# Substitutions in a minibinder against a SpoVT-AbrB domain protein

A proline in a loop near the target's C-terminus offers its rigid, nonpolar ring at the edge of a site built largely from strands. The target is a SpoVT-AbrB domain-containing protein from Bacillales, and its partner is an 86-residue minibinder.

Target sequence: MNNDNTIAAFHIKSNKGGILKLNTNKMYHWHIPKPLRTKVHQGDIVLVRTARGLEQVLVMKVFREEFEETQRKYKQVVKVLERAPKKEPVRNEG

Starting binder sequence: MSELEELYKVRFYSGNTPIYIQGKEDVKKLSKEDIKEIIKWLKELKKKVKLWIKLAKSKSRRRIYEQFEKLLDSYLKFFEKELKKR

Predicted structure:
Amino acid sequence: MNNDNTIAAFHIKSNKGGILKLNTNKMYHWHIPKPLRTKVHQGDIVLVRTARGLEQVLVMKVFREEFEETQRKYKQVVKVLERAPKKEPVRNEG
Amino acid sequence: MSELEELYKVRFYSGNTPIYIQGKEDVKKLSKEDIKEIIKWLKELKKKVKLWIKLAKSKSRRRIYEQFEKLLDSYLKFFEKELKKR
Repeated sequence: MNNDNTIAAFHIKSNKGGILKLNTNKMYHWHIPKPLRTKVHQGDIVLVRTARGLEQVLVMKVFREEFEETQRKYKQVVKVLERAPKKEPVRNEG
Repeated sequence: MSELEELYKVRFYSGNTPIYIQGKEDVKKLSKEDIKEIIKWLKELKKKVKLWIKLAKSKSRRRIYEQFEKLLDSYLKFFEKELKKR
């Protein structure tokens, strides 16, 4: 939705072997700044700001939260790192 | 983010309405219809995740989506059991 402004996402962590693992213990929220509002979708891997710096997260849901009602301030999504895989339409004339 | 994040361990949906579950008492308050909608939402998401696993461009990305599918399966098992109790 064009007016969605928030993600719910899980952190992606690296274990000792350098293998990426999804941290499913907690789901966190980040704000989507205006330039990114139409570009972040469920299943994307995005870079977000945290108290510890920049981290990767897997987007579980994109939604709108009314900040006036909740008065929450979330740190921001910085950019999309990788879109959820999609089957690209292929022009097929045979 | 800290205090709110601890309160919202899991977010589910009945239609477009978020359902926040922090403990067993929140689960007991759910209606049969709420549980059905949560299961529907989880199944729809699982279909997308299966596609993302098939189309993942790297082993690393496939692992992330596989772990996500496992989580959805555990949620589905839990809520399908809860539905039978209603």

All structures and binding effects here are computed, not measured, and may be mistaken.

## W52V+R61P

The predicted outcome of W52V+R61P is a large loss of binding. In the starting binder, Trp52 of helix 3 lies against target Gln42, Gly43, Ala84 and Pro85, while Arg61 of helix 4 touches target Ile45 and forms a salt bridge with Glu82. The variant cannot be placed reliably. Lost aromatic surface, a lost charge or a proline-distorted helix could each contribute.

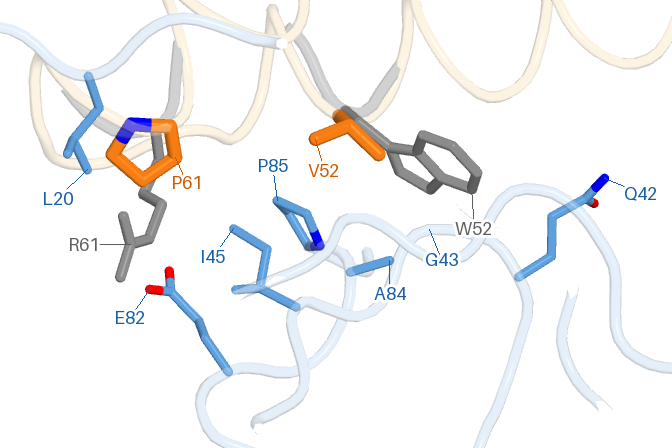
W52V+R61P laid onto the earlier pose, with old side chains gray, new ones orange and target residues, including Gln42, Glu82 and Pro85, blue. The close-ups each come from a single predicted structure, whose polar contacts are dashed; the description keeps to bonds found in a majority of the models.

## Y8W

As a variant of the starting design, Y8W is modelled as an equally effective binder. Neither ring at this loop position keeps a lasting contact with the target. The pose shifts and binder Trp52 gains a hydrogen bond to the backbone of target Pro85, without evident benefit. Tyrosine stays.

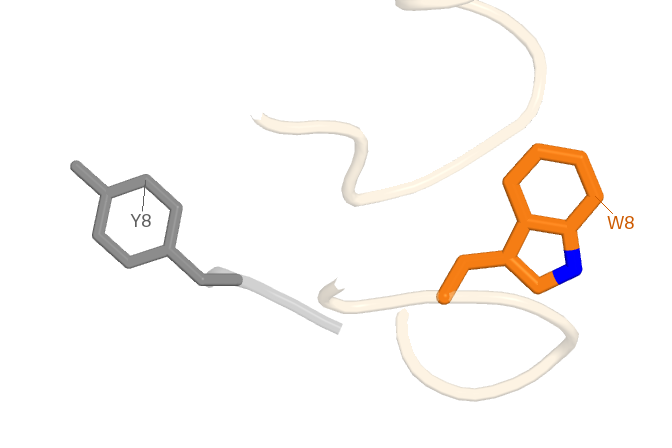
Y8W, with the old binder laid onto the new pose and no target residue near enough to draw.

## A56E

In silico, A56E should not appreciably alter affinity. Binder Ala56, in a loop, only grazes target Pro85. Glutamate rests against it more fully, but no partner appears for its charge. The starting design remains the best so far.

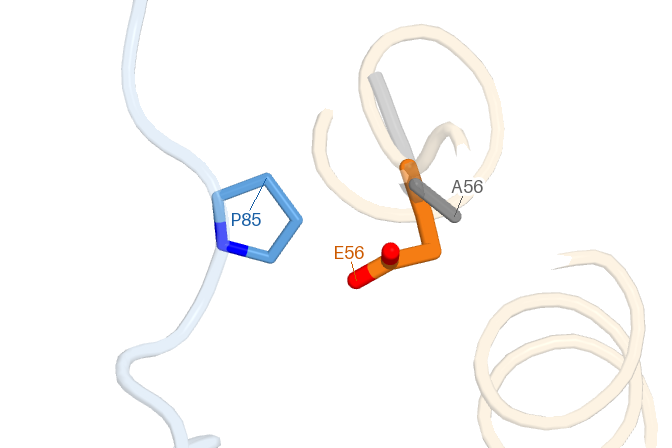
A56E beside target Pro85.

## R11Y

After R11Y, the binder is expected to hold the target more tightly. Arg11, on binder strand 1, hydrogen-bonds to target His29 and lies against His29 and Phe63. Tyrosine instead settles against target Met27 and His29. Nearby, binder Lys9 gains a backbone-to-backbone hydrogen bond with target Met27, and binder Val10 meets target Phe10, suggesting that the ring seats the whole strand better. R11Y is carried forward.

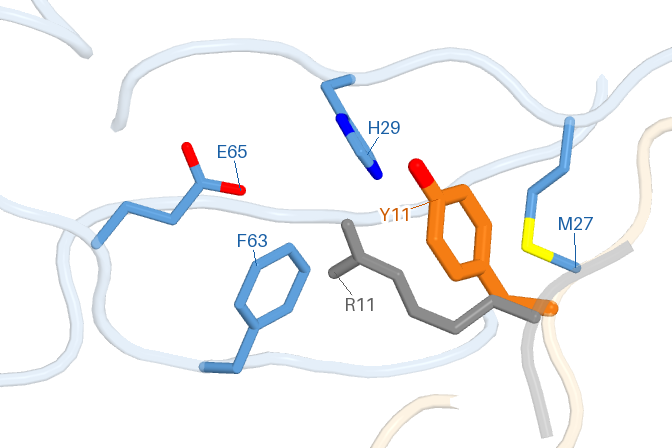
R11Y with target Met27, His29, Phe63 and Glu65.

## L71I

The L71I variant is predicted to bind far more tightly than the best design so far. Leu71, on binder helix 4, contacts target Phe10 and Thr24, whereas isoleucine retains only Thr24. Branching closer to the backbone may fit the space better, but the contacts do not explain the gain. L71I is kept alongside R11Y.

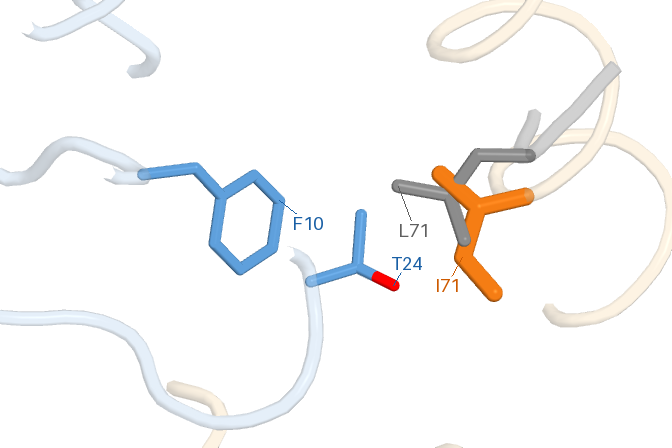
L71I with target Phe10 and Thr24.

## A56V+Y75N

Under A56V+Y75N, computed affinity falls sharply. Binder Tyr75 of helix 4 brushes target Phe10 and Thr24, and the smaller, polar asparagine makes no lasting contact. The pose shifts, bringing binder Val56 against target Glu82, while the binder's strand loses its backbone bond to target Met27 and its contacts with Phe10 and His29. This variant alone cannot apportion the loss, and neither substitution is kept.

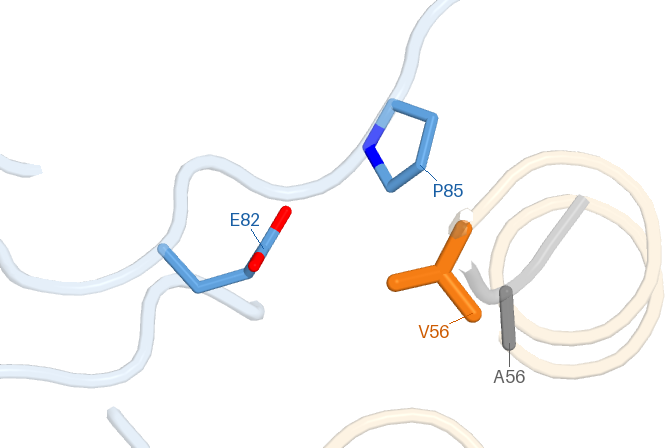
A56V with target Glu82 and Pro85.

## L45S

The modelled outcome of L45S is a loss of binding. Leu45, on binder helix 3, leans on target Gln42, and serine replaces that packing with a hydrogen bond. Binder Lys9 and Val10 also lose their hold on the target. A polar bond that must compete with water is probably a poor exchange for leucine's nonpolar bulk, and leucine stays.

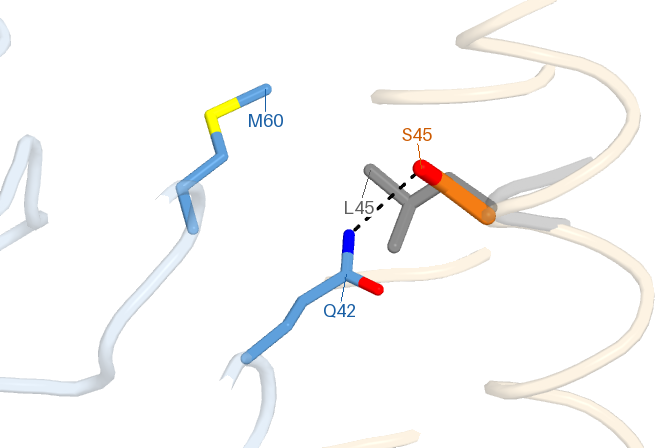
L45S with target Gln42 and Met60.

## Y13F+L45S

As a variant of the best design so far, Y13F+L45S is predicted to be a weaker binder. On binder strand 1, Phe13 preserves tyrosine's contact with target Lys61 and adds Phe63. Binder Ser45 again bonds to target Gln42, while binder Phe68 leaves target Leu22. The extra aromatic contact apparently fails to offset the serine, and the pair is set aside.

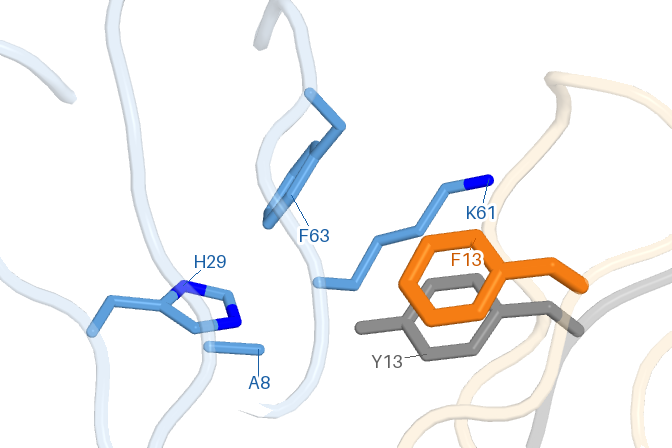
Y13F with target Ala8, His29, Lys61 and Phe63.

## A56V

In silico, A56V alone should leave affinity about where it is. Valine, like alanine, merely skims target Pro85, and it is not adopted. The large loss under A56V+Y75N therefore probably arises from Y75N, alone or in combination with the valine.

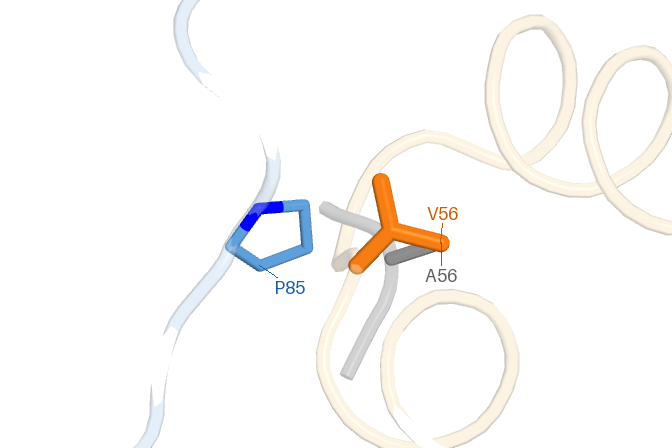
A56V beside target Pro85.

## Y11F+I64V

After Y11F+I64V, the binder is expected to hold on far more loosely. Binder Phe11 keeps the ring contacts with target Met27 and His29, although the backbone bond from binder Lys9 disappears. Ile64, on binder helix 4, nestles among target Ile12, Leu20, Lys21 and Leu22, but the shorter valine reaches only Leu20. Underfilling this largely hydrophobic patch is a plausible cause, though the missing tyrosine hydroxyl may matter too. Neither substitution is kept.

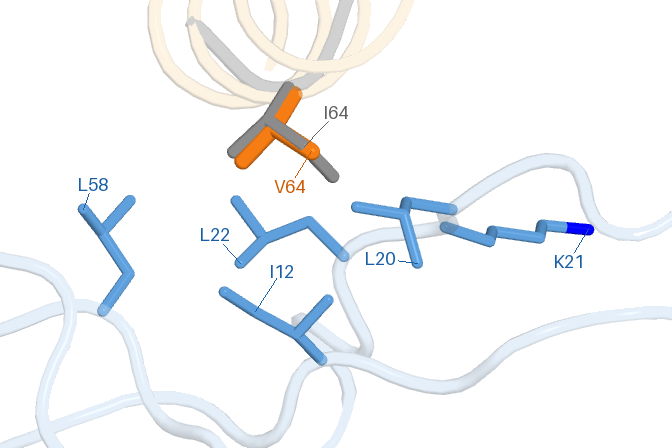
I64V with target Ile12, Leu20, Lys21, Leu22 and Leu58.

## V10T

The V10T variant is predicted to bind far less tightly than the best design so far. Val10, on binder strand 1, rests against target Phe10, whereas threonine contacts target Met27. Binder Lys9 loses its backbone bond to Met27, and binder Tyr11 moves from Met27 toward target Lys61 and Phe63. Threonine is nearly valine's shape, so its polarity is the likely reason the strand rearranges. Valine stays.

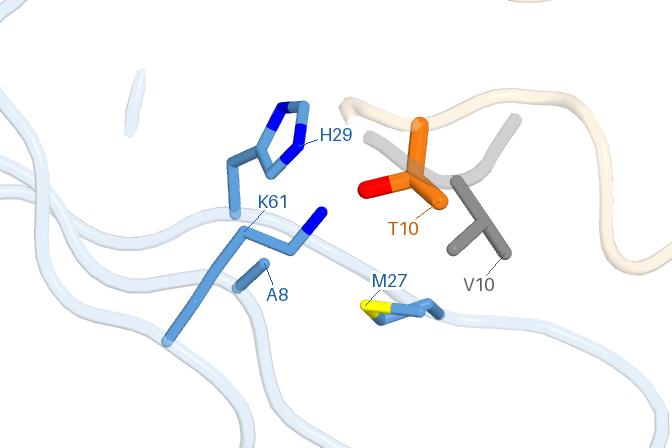
V10T, with the old binder laid onto the new pose, near target Ala8, Met27, His29 and Lys61.

## Y8F+I64M

Under Y8F+I64M, modelled affinity drops steeply. Binder Phe8 gives up tyrosine's faint contact with target Asn25. Binder Met64 keeps target Ile12 and Leu20 but trades Lys21 and Leu22 for Ile45, and binder Arg63 parts from target Ile19. The earlier tolerance of Y8W hints that the flexible, unbranched methionine is the costlier change, although no variant isolates it. Both are dropped.

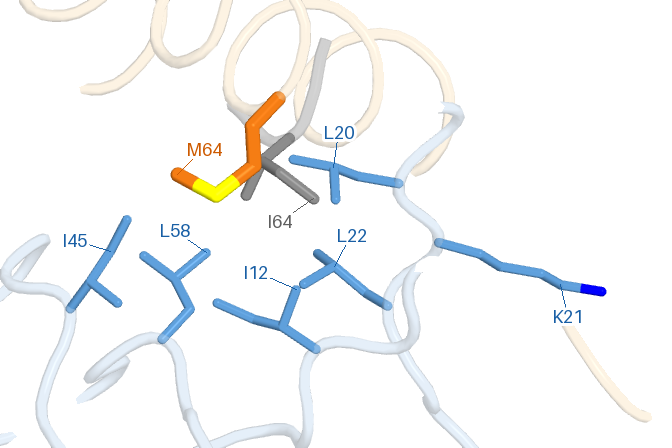
I64M with target Ile12, Leu20, Lys21, Leu22, Ile45 and Leu58.

## R61Y+F68L

The predicted outcome of R61Y+F68L is a gain in binding. Binder Tyr61 forfeits the salt bridge to target Glu82, yet still lies against Ile45 and Glu82, reaches Leu20 and hydrogen-bonds to Gln56. Further along helix 4, binder Leu68 meets target Leu22, Leu58 and Met60, just as phenylalanine does. Binder Ser60 also comes against target Leu20. Tyrosine's ring and hydroxyl seem suited to this mixed surface, but a better fit by leucine may contribute. Both substitutions are carried forward.

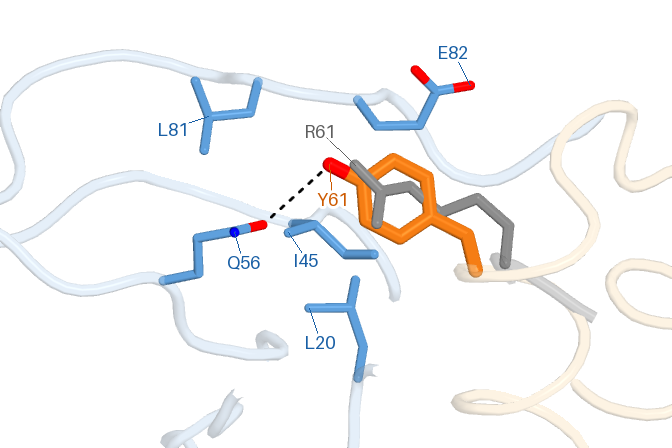
R61Y with target Leu20, Ile45, Gln56, Leu81 and Glu82.

## W52V

As a variant of the new best design, W52V is computed to be a much weaker binder. The indole of binder Trp52 spans target Gln42, Gly43, Ala84 and Pro85, and with valine no dependable pose emerges. Valine is presumably too small to bridge these segments, which could also suffice to explain W52V+R61P. Tryptophan stays.

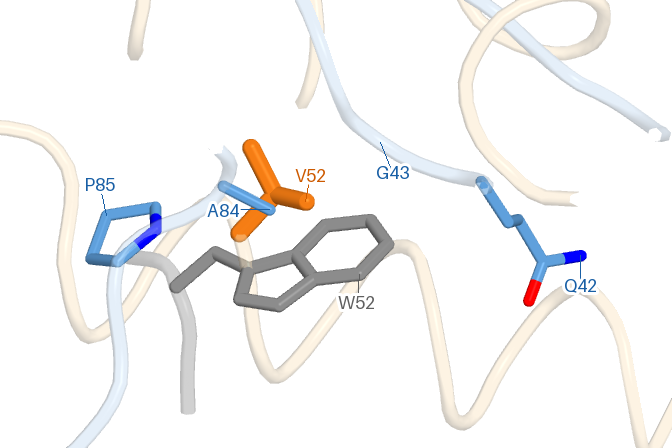
W52V laid onto the earlier pose, with target Gln42, Gly43, Ala84 and Pro85.

## R63F+Q67D

In silico, R63F+Q67D should lower affinity greatly. On binder helix 4, Phe63 touches target Ile19 as arginine does. Binder Asp67 keeps glutamine's contact with target Leu22 and the hydrogen bond to its backbone, but loses Lys21. Elsewhere, binder Asn16 loses a hydrogen bond to target Lys61. Aspartate's short reach and poor helix propensity may matter, as may the loss of arginine's charge. Neither substitution is kept.

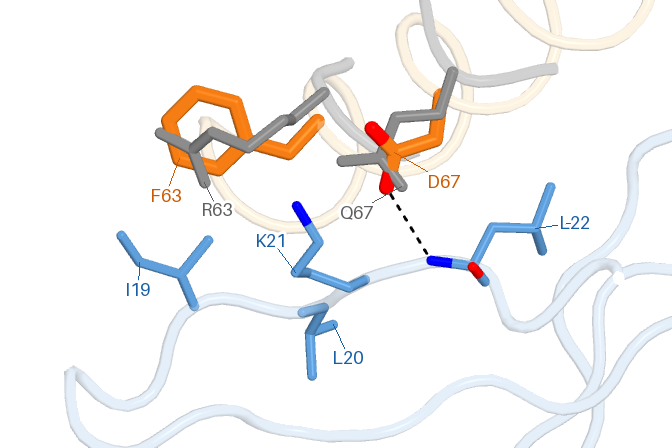
R63F+Q67D with target Ile19, Leu20, Lys21 and Leu22.

## Y11R

After Y11R, the binder is expected to hold the target more loosely than the best design so far. The restored arginine hydrogen-bonds to target His29 but gives up Met27, and binder Val10 separates from target Phe10. This reversal supports the inference that tyrosine helps seat the strand, and tyrosine stays.

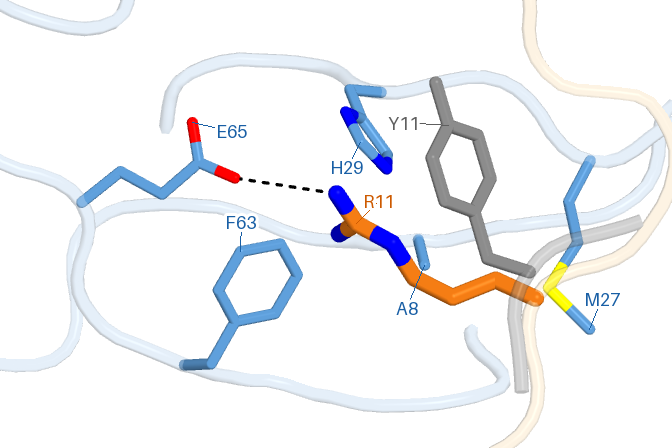
Y11R with target Ala8, Met27, His29, Phe63 and Glu65.

## The final design and what the target favors

The best design overall carries R11Y+R61Y+F68L+L71I. It is predicted to bind far better than the starting design, through a confidently modelled interface.

Final binder sequence: MSELEELYKVYFYSGNTPIYIQGKEDVKKLSKEDIKEIIKWLKELKKKVKLWIKLAKSKSYRRIYEQLEKILDSYLKFFEKELKKR

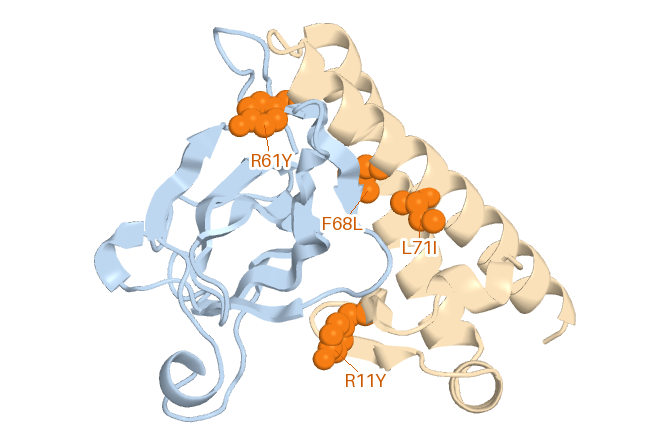
The whole final complex, with the target pale blue, the binder pale orange and side chains that differ from the start as orange spheres.

On the binder's strand, the predictions favor nonpolar Val10 against target Phe10 and aromatic Tyr11 against target Met27 and His29, with binder Lys9 paired to the backbone of Met27. On helix 3, they favor the broad ring of Trp52 between target Gln42 and Pro85, and the hydrophobic bulk of binder Leu45.

On helix 4, they favor branched aliphatic side chains: Ile64 in the patch around target Leu20, and Ile71 by target Thr24. Binder Tyr61, which both packs and hydrogen-bonds, is favored together with Leu68. Binder Arg63, Gln67 and Tyr75 seem worth retaining, although the evidence for them, as for Ile64, comes only from paired substitutions.

Binder loop positions 8 and 56 tolerate the single substitutions tried but gain nothing. The predictions argue against shrinking Trp52, against reshaping Ile64, and against placing small polar side chains at binder positions 10 and 45, even when a new hydrogen bond results.